# Substitutions in an antibody Fv against ribosomal protein eL30

The target is the large ribosomal subunit protein eL30 from Methanocaldococcus jannaschii.

Target sequence: MRRRENMDVNKAIRTAVDTGKVILGSKRTIKFVKHGEGKLVVLAGNIPKDLEEDVKYYAKLSNIPVYQHKITSLELGAVCGKPFPVAALLVLDEGLSNIMELVEKKEGGE

Starting Fv, numbered sequentially along each chain: VH: QITLKESGPTLVKPTQTLTLTCTFSGFSVNTPDFIISWIRQPPGKALEWLALITSSDITVNNPSLKSRLTVTKDTSKNQVVLTMTNMDPVDTATYYCARINQYGGMAYWGQGTLVTVSS VL: DIQMTQSPSSLSTSVGDRVTITCRASQGVDDRLAWYQQKPGKAPKLLIYEVSNLQSGVASRFSGSGSGTDFTFTISSLQPEDVATYFCQQSNSSSVTFGQGTKLEIK

Folding the sequences together gives this model.
């Protein structure tokens, strides 16, 4: 049965941080995205509006998907194994995580 | 009014496991975006951060101690629990729990509990 | 990890004087820098977060400044109740680290 597909987004993020390559922070995320680098952006729910708009703008230009998380930047930092807030992060290499399923979901015909 | 209080043994023998409880009021463990941190202070020495736990049970441990530390949450009792294995006399300290504000500052502290590790 | 070095280690001065305490980080800590006051037998009290923001209920004579690796905590006019040990804290790495403290006394 696949009716209860529950991706643990936080575990996927942590596995990507632990086993892959992830840029933590909104300024560095914007820098990399401007140069067309990265596979996925994750945003905290409380990211400042101006930073949110900048990240989304450059990610769209670079065809990099953006996942809007609901948790705060402080909780997203903890998810990443850090005691500091993370307003945005950029996955360069997902490692052993299934995090890329966030943006490449394929649904059966209904 | 937000309050925190540490409880647990005041004397532990070397090699034993320490278990401390942080009981809090003035906020619910179900409140999103709260973070509880554990910190200790050996007599006359600097504070040392141990670990934190979020409202969603995500934990971050001090890398220098991570194999000895476990932090869990007991939602039925509105409590957070620290477990620290293989205690040694150098672990003698006052142990605090604190709530972190959204900027990483520890805005609310318990009064602390002195734990002495001795034969 | 990031080491926090405070100076001076102790300070003795008069009521009404301006007090300055510094914290130097071994690496940049961005704006993730806080200051605490601790009186004997008591838990620390948060004074300043994010370098310069005054915590609610904290007197306006306390202030913080700095950037990068160099940070300053100031008491504009020392009061008798300010006798305490003061600590900086960084949270810009895989752990949180504290300075070893500055013991402030009145002559």

All structures are computer models, and every effect on binding is predicted from them rather than measured.

## 1. Heavy-chain T54V

Heavy-chain T54, in CDR-H2, only grazes E75 and A78 in a target helix. With T54V, the design is a better predicted binder, and the substitution is carried forward. The valine rests against both target residues, and the backbone of heavy-chain S56 gains a hydrogen bond to target E75. Exchanging a hydroxyl for a methyl probably suits the nonpolar surface formed by the alanine and the glutamate's stem.

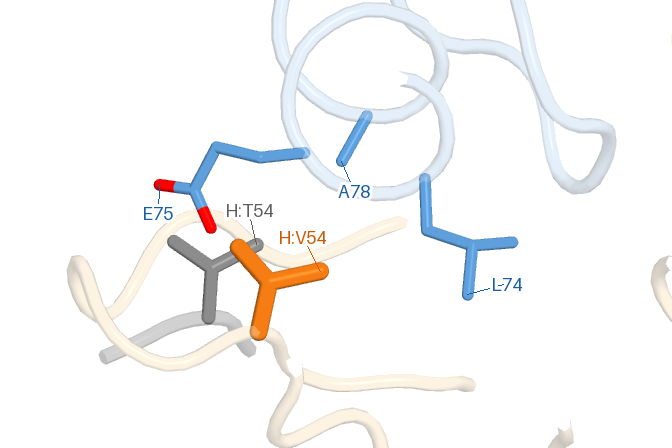
Heavy-chain T54V, with the old side chain in gray, the new one in orange and target L74, E75 and A78 in blue. Only one of the repeated predictions is pictured each time, with dashes for its possible hydrogen bonds; some don't hold up in repeat predictions, and the text doesn't count them.

## 2. Light-chain R32Q

R32Q replaces a CDR-L1 arginine that lies against target loop residue F84. The substitution is predicted to be neutral and is not kept. Glutamine leans on target P85 instead, while two hydrogen bonds disappear: heavy-chain S56 to target E75, and light-chain S94 to target K82. The new contact may offset these losses.

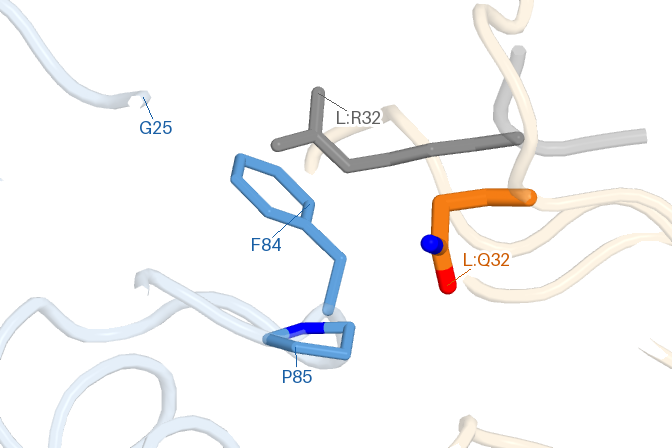
Light-chain R32Q beside target G25, F84 and P85.

## 3. Light-chain S93G

Light-chain S93, in CDR-L3, makes marginal contact with target K82, P83 and F84. S93G is probably a poorer predicted binder than the best design so far, so serine stays. Glycine still brushes P83 and F84, but neighbouring light-chain S94 loses its hydrogen bond to target K82. A more flexible backbone may hold that neighbour less steadily.

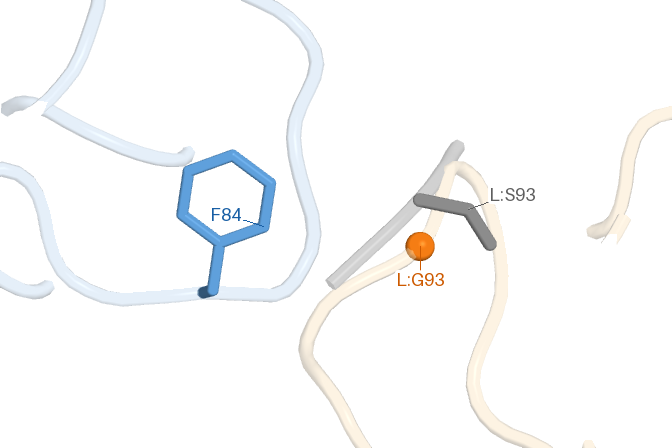
Light-chain S93G beside target F84.

## 4. Heavy-chain S55D

S55D alters a CDR-H2 serine that hydrogen-bonds to target E75. Predicted affinity is lower, and the substitution is dropped. Aspartate puts a negative charge close to the glutamate in place of that bond. The likely repulsion appears to outweigh new packing of heavy-chain D33 and S56 against target L74 and E75, respectively.

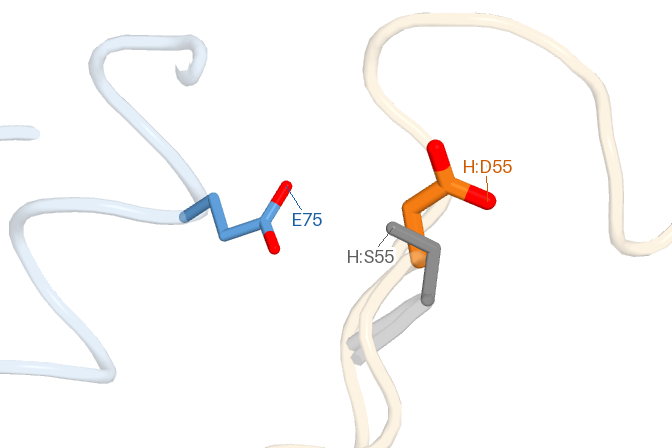
Heavy-chain S55D beside target E75.

## 5. Heavy-chain I35R

Heavy-chain I35, in CDR-H1, sits against target L74. The I35R variant is predicted to bind worse and is set aside. Arginine keeps that contact and hydrogen-bonds to the backbone of target P83, but heavy-chain framework residue W49 loses its packing against that proline, and the bond from heavy-chain S56 to target E75 is lost. A long, charged side chain seems hard to accommodate between these nonpolar groups.

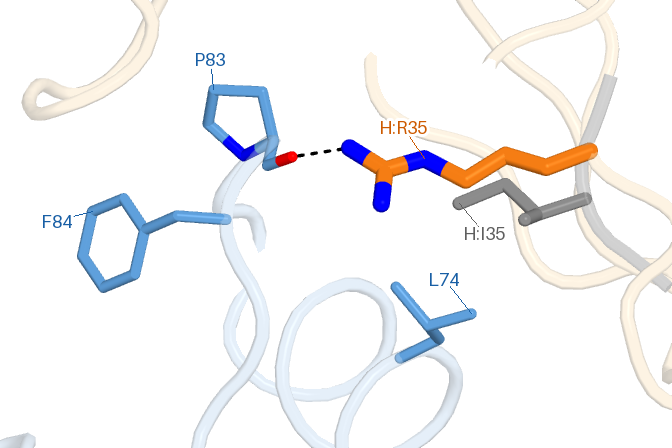
Heavy-chain I35R with target L74, P83 and F84.

## 6. Heavy-chain S55R/N101L and light-chain R32F

Before substitution, heavy-chain S55 hydrogen-bonds to target E75, heavy-chain N101 in CDR-H3 grazes target L74, and light-chain R32 lies against target F84. The combination is predicted to be deleterious and is not kept.

The new arginine scarcely reaches E75, the leucine stays marginal to L74, and the phenylalanine covers target F84 and P85. Heavy-chain Q102 gains hydrogen bonds to target N46 and S73, and heavy-chain I58 meets target N10, but heavy-chain I35 loses its packing against L74. Loss of the serine's bond, as in trial 4, is a plausible cause, although no substitution is isolated.

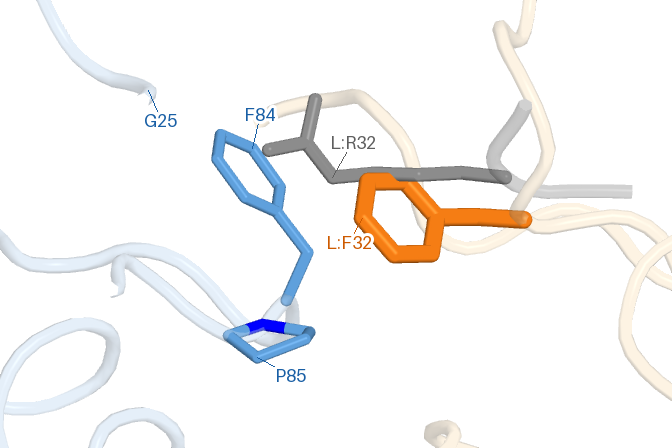
Light-chain R32F with target G25, F84 and P85.

## 7. Heavy-chain V54N/N101V and light-chain R32Y

This trial replaces heavy-chain V54, which rests against target E75 and A78, heavy-chain N101 near target L74, and light-chain R32 on target F84. Predicted affinity is far lower, and all three substitutions are discarded. The complex cannot be modelled reliably, so the new contacts are unknown. Polar asparagine may undo the packing gained in trial 1, but the other substitutions could also be responsible.

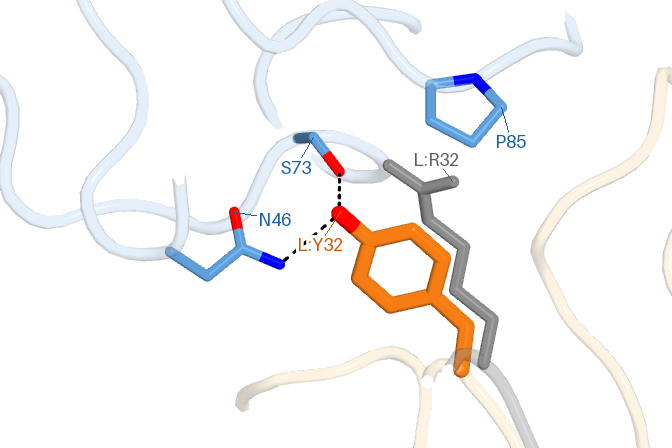
Light-chain R32Y, with the old binder laid onto the new pose, near target N46, S73 and P85.

## 8. Heavy-chain N30S/G105D and light-chain S93G

Heavy-chain N30 in CDR-H1 and G105 in CDR-H3 have no stable contact with the target, while light-chain S93 skims target K82, P83 and F84. Predicted affinity is essentially unchanged, and the best design so far still carries only T54V. Neither new heavy-chain residue engages the target, the glycine brushes P83 and F84, and heavy-chain K66 approaches the similarly charged target R14. Any cost of S93G appears small or masked here.

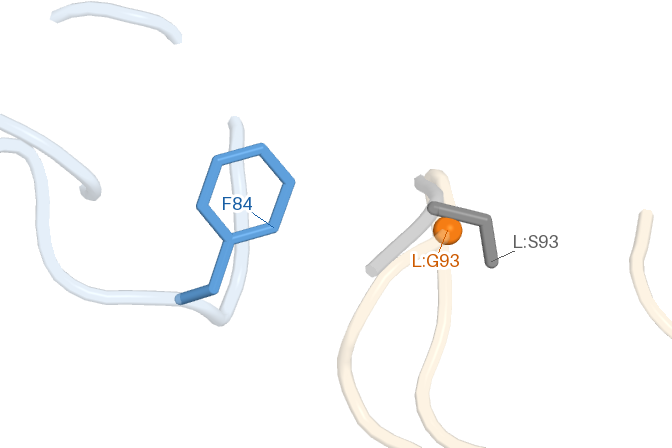
Light-chain S93G near target F84.

## 9. Heavy-chain T31S/I35A and light-chain N92D

In CDR-H1, heavy-chain T31 has no persistent target contact and I35 sits against target L74. Light-chain N92, in CDR-L3, lightly touches target F84. The variant is a far better predicted binder, and all three substitutions join T54V in the best design so far.

The serine remains unengaged, the alanine only grazes L74, and the aspartate remains marginal to F84, so these contacts do not explain the gain. Alanine may relieve crowding, or aspartate may complement the target's nearby positive charges, but their contributions cannot be separated.

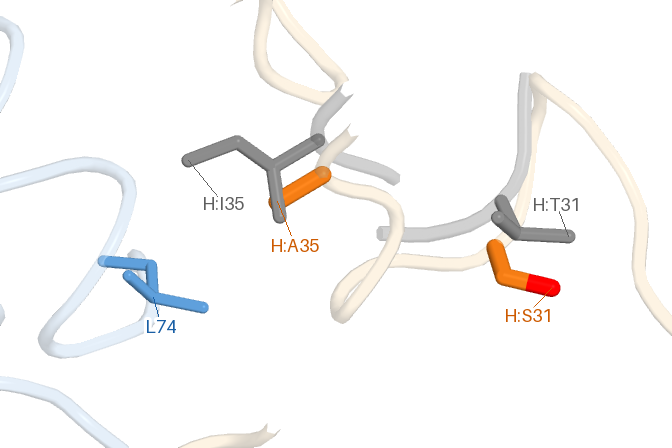
Heavy-chain T31S/I35A with target L74.

## 10. Heavy-chain N30S/G105T and light-chain V51I

Heavy-chain N30 and G105, and light-chain V51 in CDR-L2, all lack stable target contacts. Their joint replacement is predicted to be neutral and is not kept. The new residues are equally unengaged, which probably explains the result. Light-chain R32 gains a hydrogen bond to the backbone of target P85, without evident benefit.

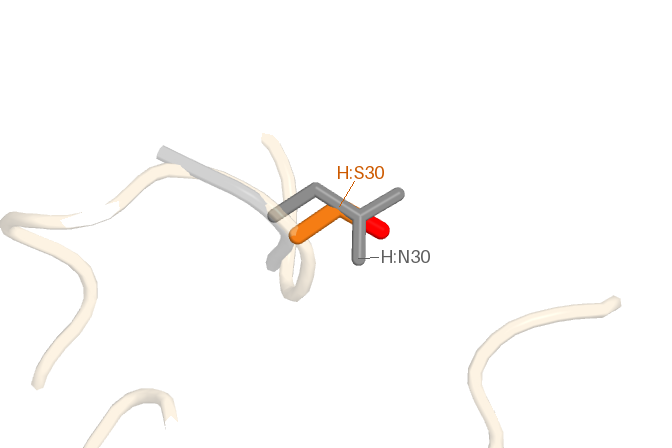
Heavy-chain N30S, with no target residue close enough to draw.

## 11. Heavy-chain M106P

M106P changes a CDR-H3 methionine that makes no lasting contact with the target. The variant is predicted to bind about as well as the best design so far, and methionine stays. Proline makes no lasting contact either, though the bond from light-chain R32 to target P85 appears again. The loop seems to tolerate a more constrained backbone here.

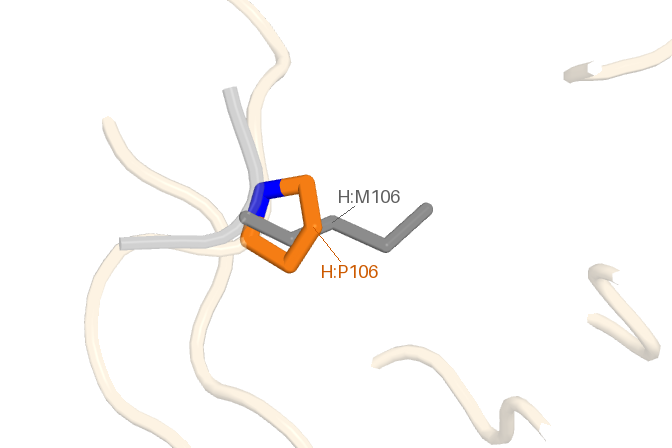
Heavy-chain M106P, with no target residue within drawing range.

## 12. Heavy-chain I36V/M106P/A107D

Heavy-chain I36 in CDR-H1, like M106 and A107 in CDR-H3, has no consistent target partner. Predicted affinity hardly moves, and the set is not retained. None of the replacements gains a partner, so even the added charge is probably too remote to matter.

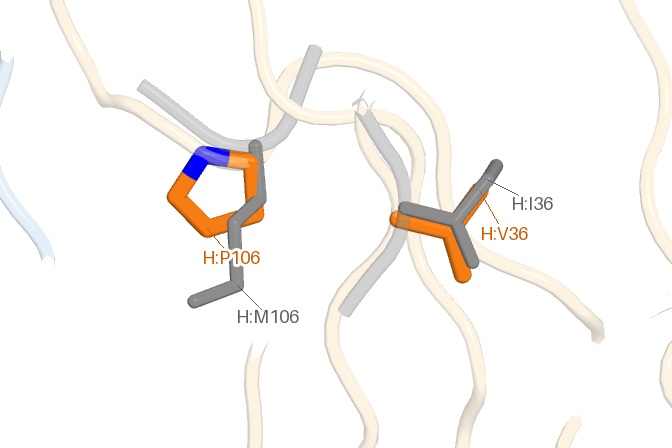
Heavy-chain I36V/M106P, with no target residue near enough to show.

## 13. Light-chain R32V/S91V/V96L

Light-chain R32 lies against target F84, while in CDR-L3, S91 grazes target P83 and F84 and V96 rests on P83. Together the substitutions are predicted to be neutral and are not kept.

Light-chain V91 now packs against F84 and L96 holds P83, but V32 only skims target F84 and P85. Heavy-chain Q102 meets target L74, and the light-chain S93 backbone hydrogen-bonds to target K82. Packing around F84 appears to be redistributed with no net gain.

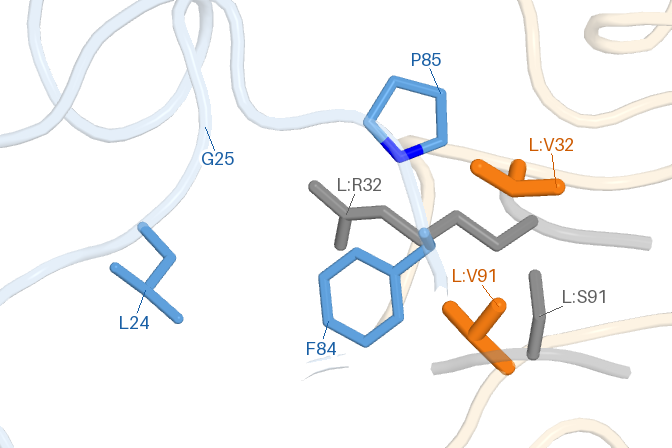
Light-chain R32V/S91V with target L24, G25, F84 and P85.

## 14. Heavy-chain V29A/N30S and light-chain V51I

Heavy-chain V29 and N30 in CDR-H1, and light-chain V51, have no stable target contacts. Predicted affinity is slightly higher with the substitutions, and they are kept. The new residues also lack such contacts, so any effect is presumably indirect, perhaps through the shape of CDR-H1. N30S and V51I were part of the neutral trial 10, but no variant isolates V29A.

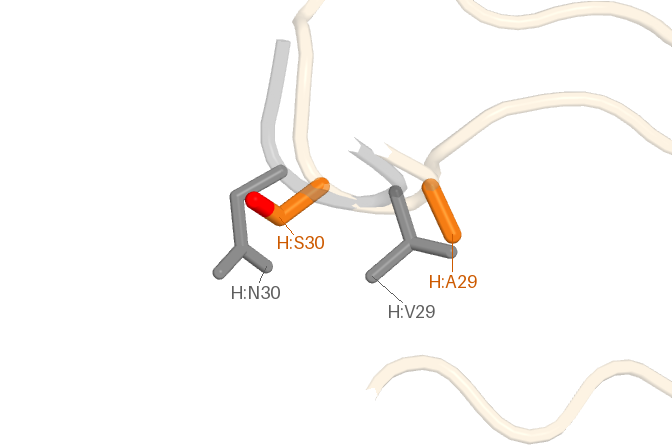
Heavy-chain V29A/N30S, with no target residue close enough to appear.

## The final design and what the predictions favor

The overall best design comes from trial 14 and is predicted to bind far better than the starting Fv. It carries heavy-chain V29A/N30S/T31S/I35A/T54V and light-chain V51I/N92D.

Final Fv: VH: QITLKESGPTLVKPTQTLTLTCTFSGFSASSPDFAISWIRQPPGKALEWLALIVSSDITVNNPSLKSRLTVTKDTSKNQVVLTMTNMDPVDTATYYCARINQYGGMAYWGQGTLVTVSS VL: DIQMTQSPSSLSTSVGDRVTITCRASQGVDDRLAWYQQKPGKAPKLLIYEISNLQSGVASRFSGSGSGTDFTFTISSLQPEDVATYFCQQSDSSSVTFGQGTKLEIK

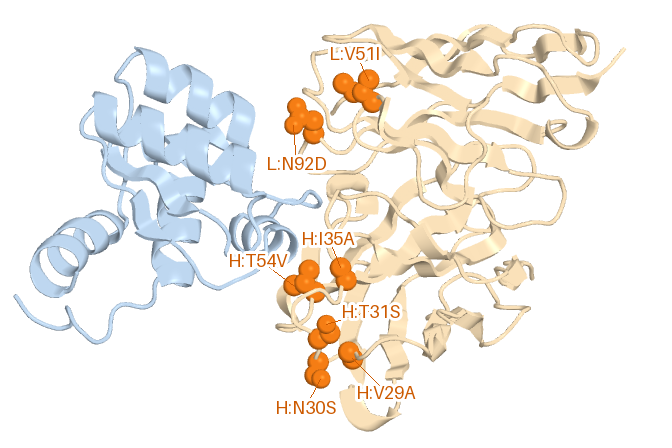
The final complex, with the target in pale blue, the binder in pale orange and side chains that differ from the start as orange spheres.

The predictions favor nonpolar side chains against the target helix bearing E75 and the loop that follows. Heavy-chain V54, I58 and V60 share target A78, while heavy-chain W49, L52 and V60 and light-chain V96 surround target P83. Small polar residues complement this core: heavy-chain S55 bonds through its backbone to target E75, heavy-chain S56 does so through both backbone and side chain, and light-chain S94 bonds to target K82. The heavy-chain P32 backbone adds a hydrogen bond to target T72.

Acidic residues appear to suit the target's basic patch. In the final model, light-chain D30 and D92 form salt bridges with target R28, and light-chain D31 with target K27. Light-chain R32 covers target F84 but lies near the like charge of R28, and seems replaceable by glutamine.

The predictions favor keeping valine at heavy-chain position 54, serine at 55, and alanine at 35 along with the substitutions that accompanied it. They disfavor an acid at heavy-chain position 55, beside target E75, and a bulky, charged arginine at position 35, beside target L74.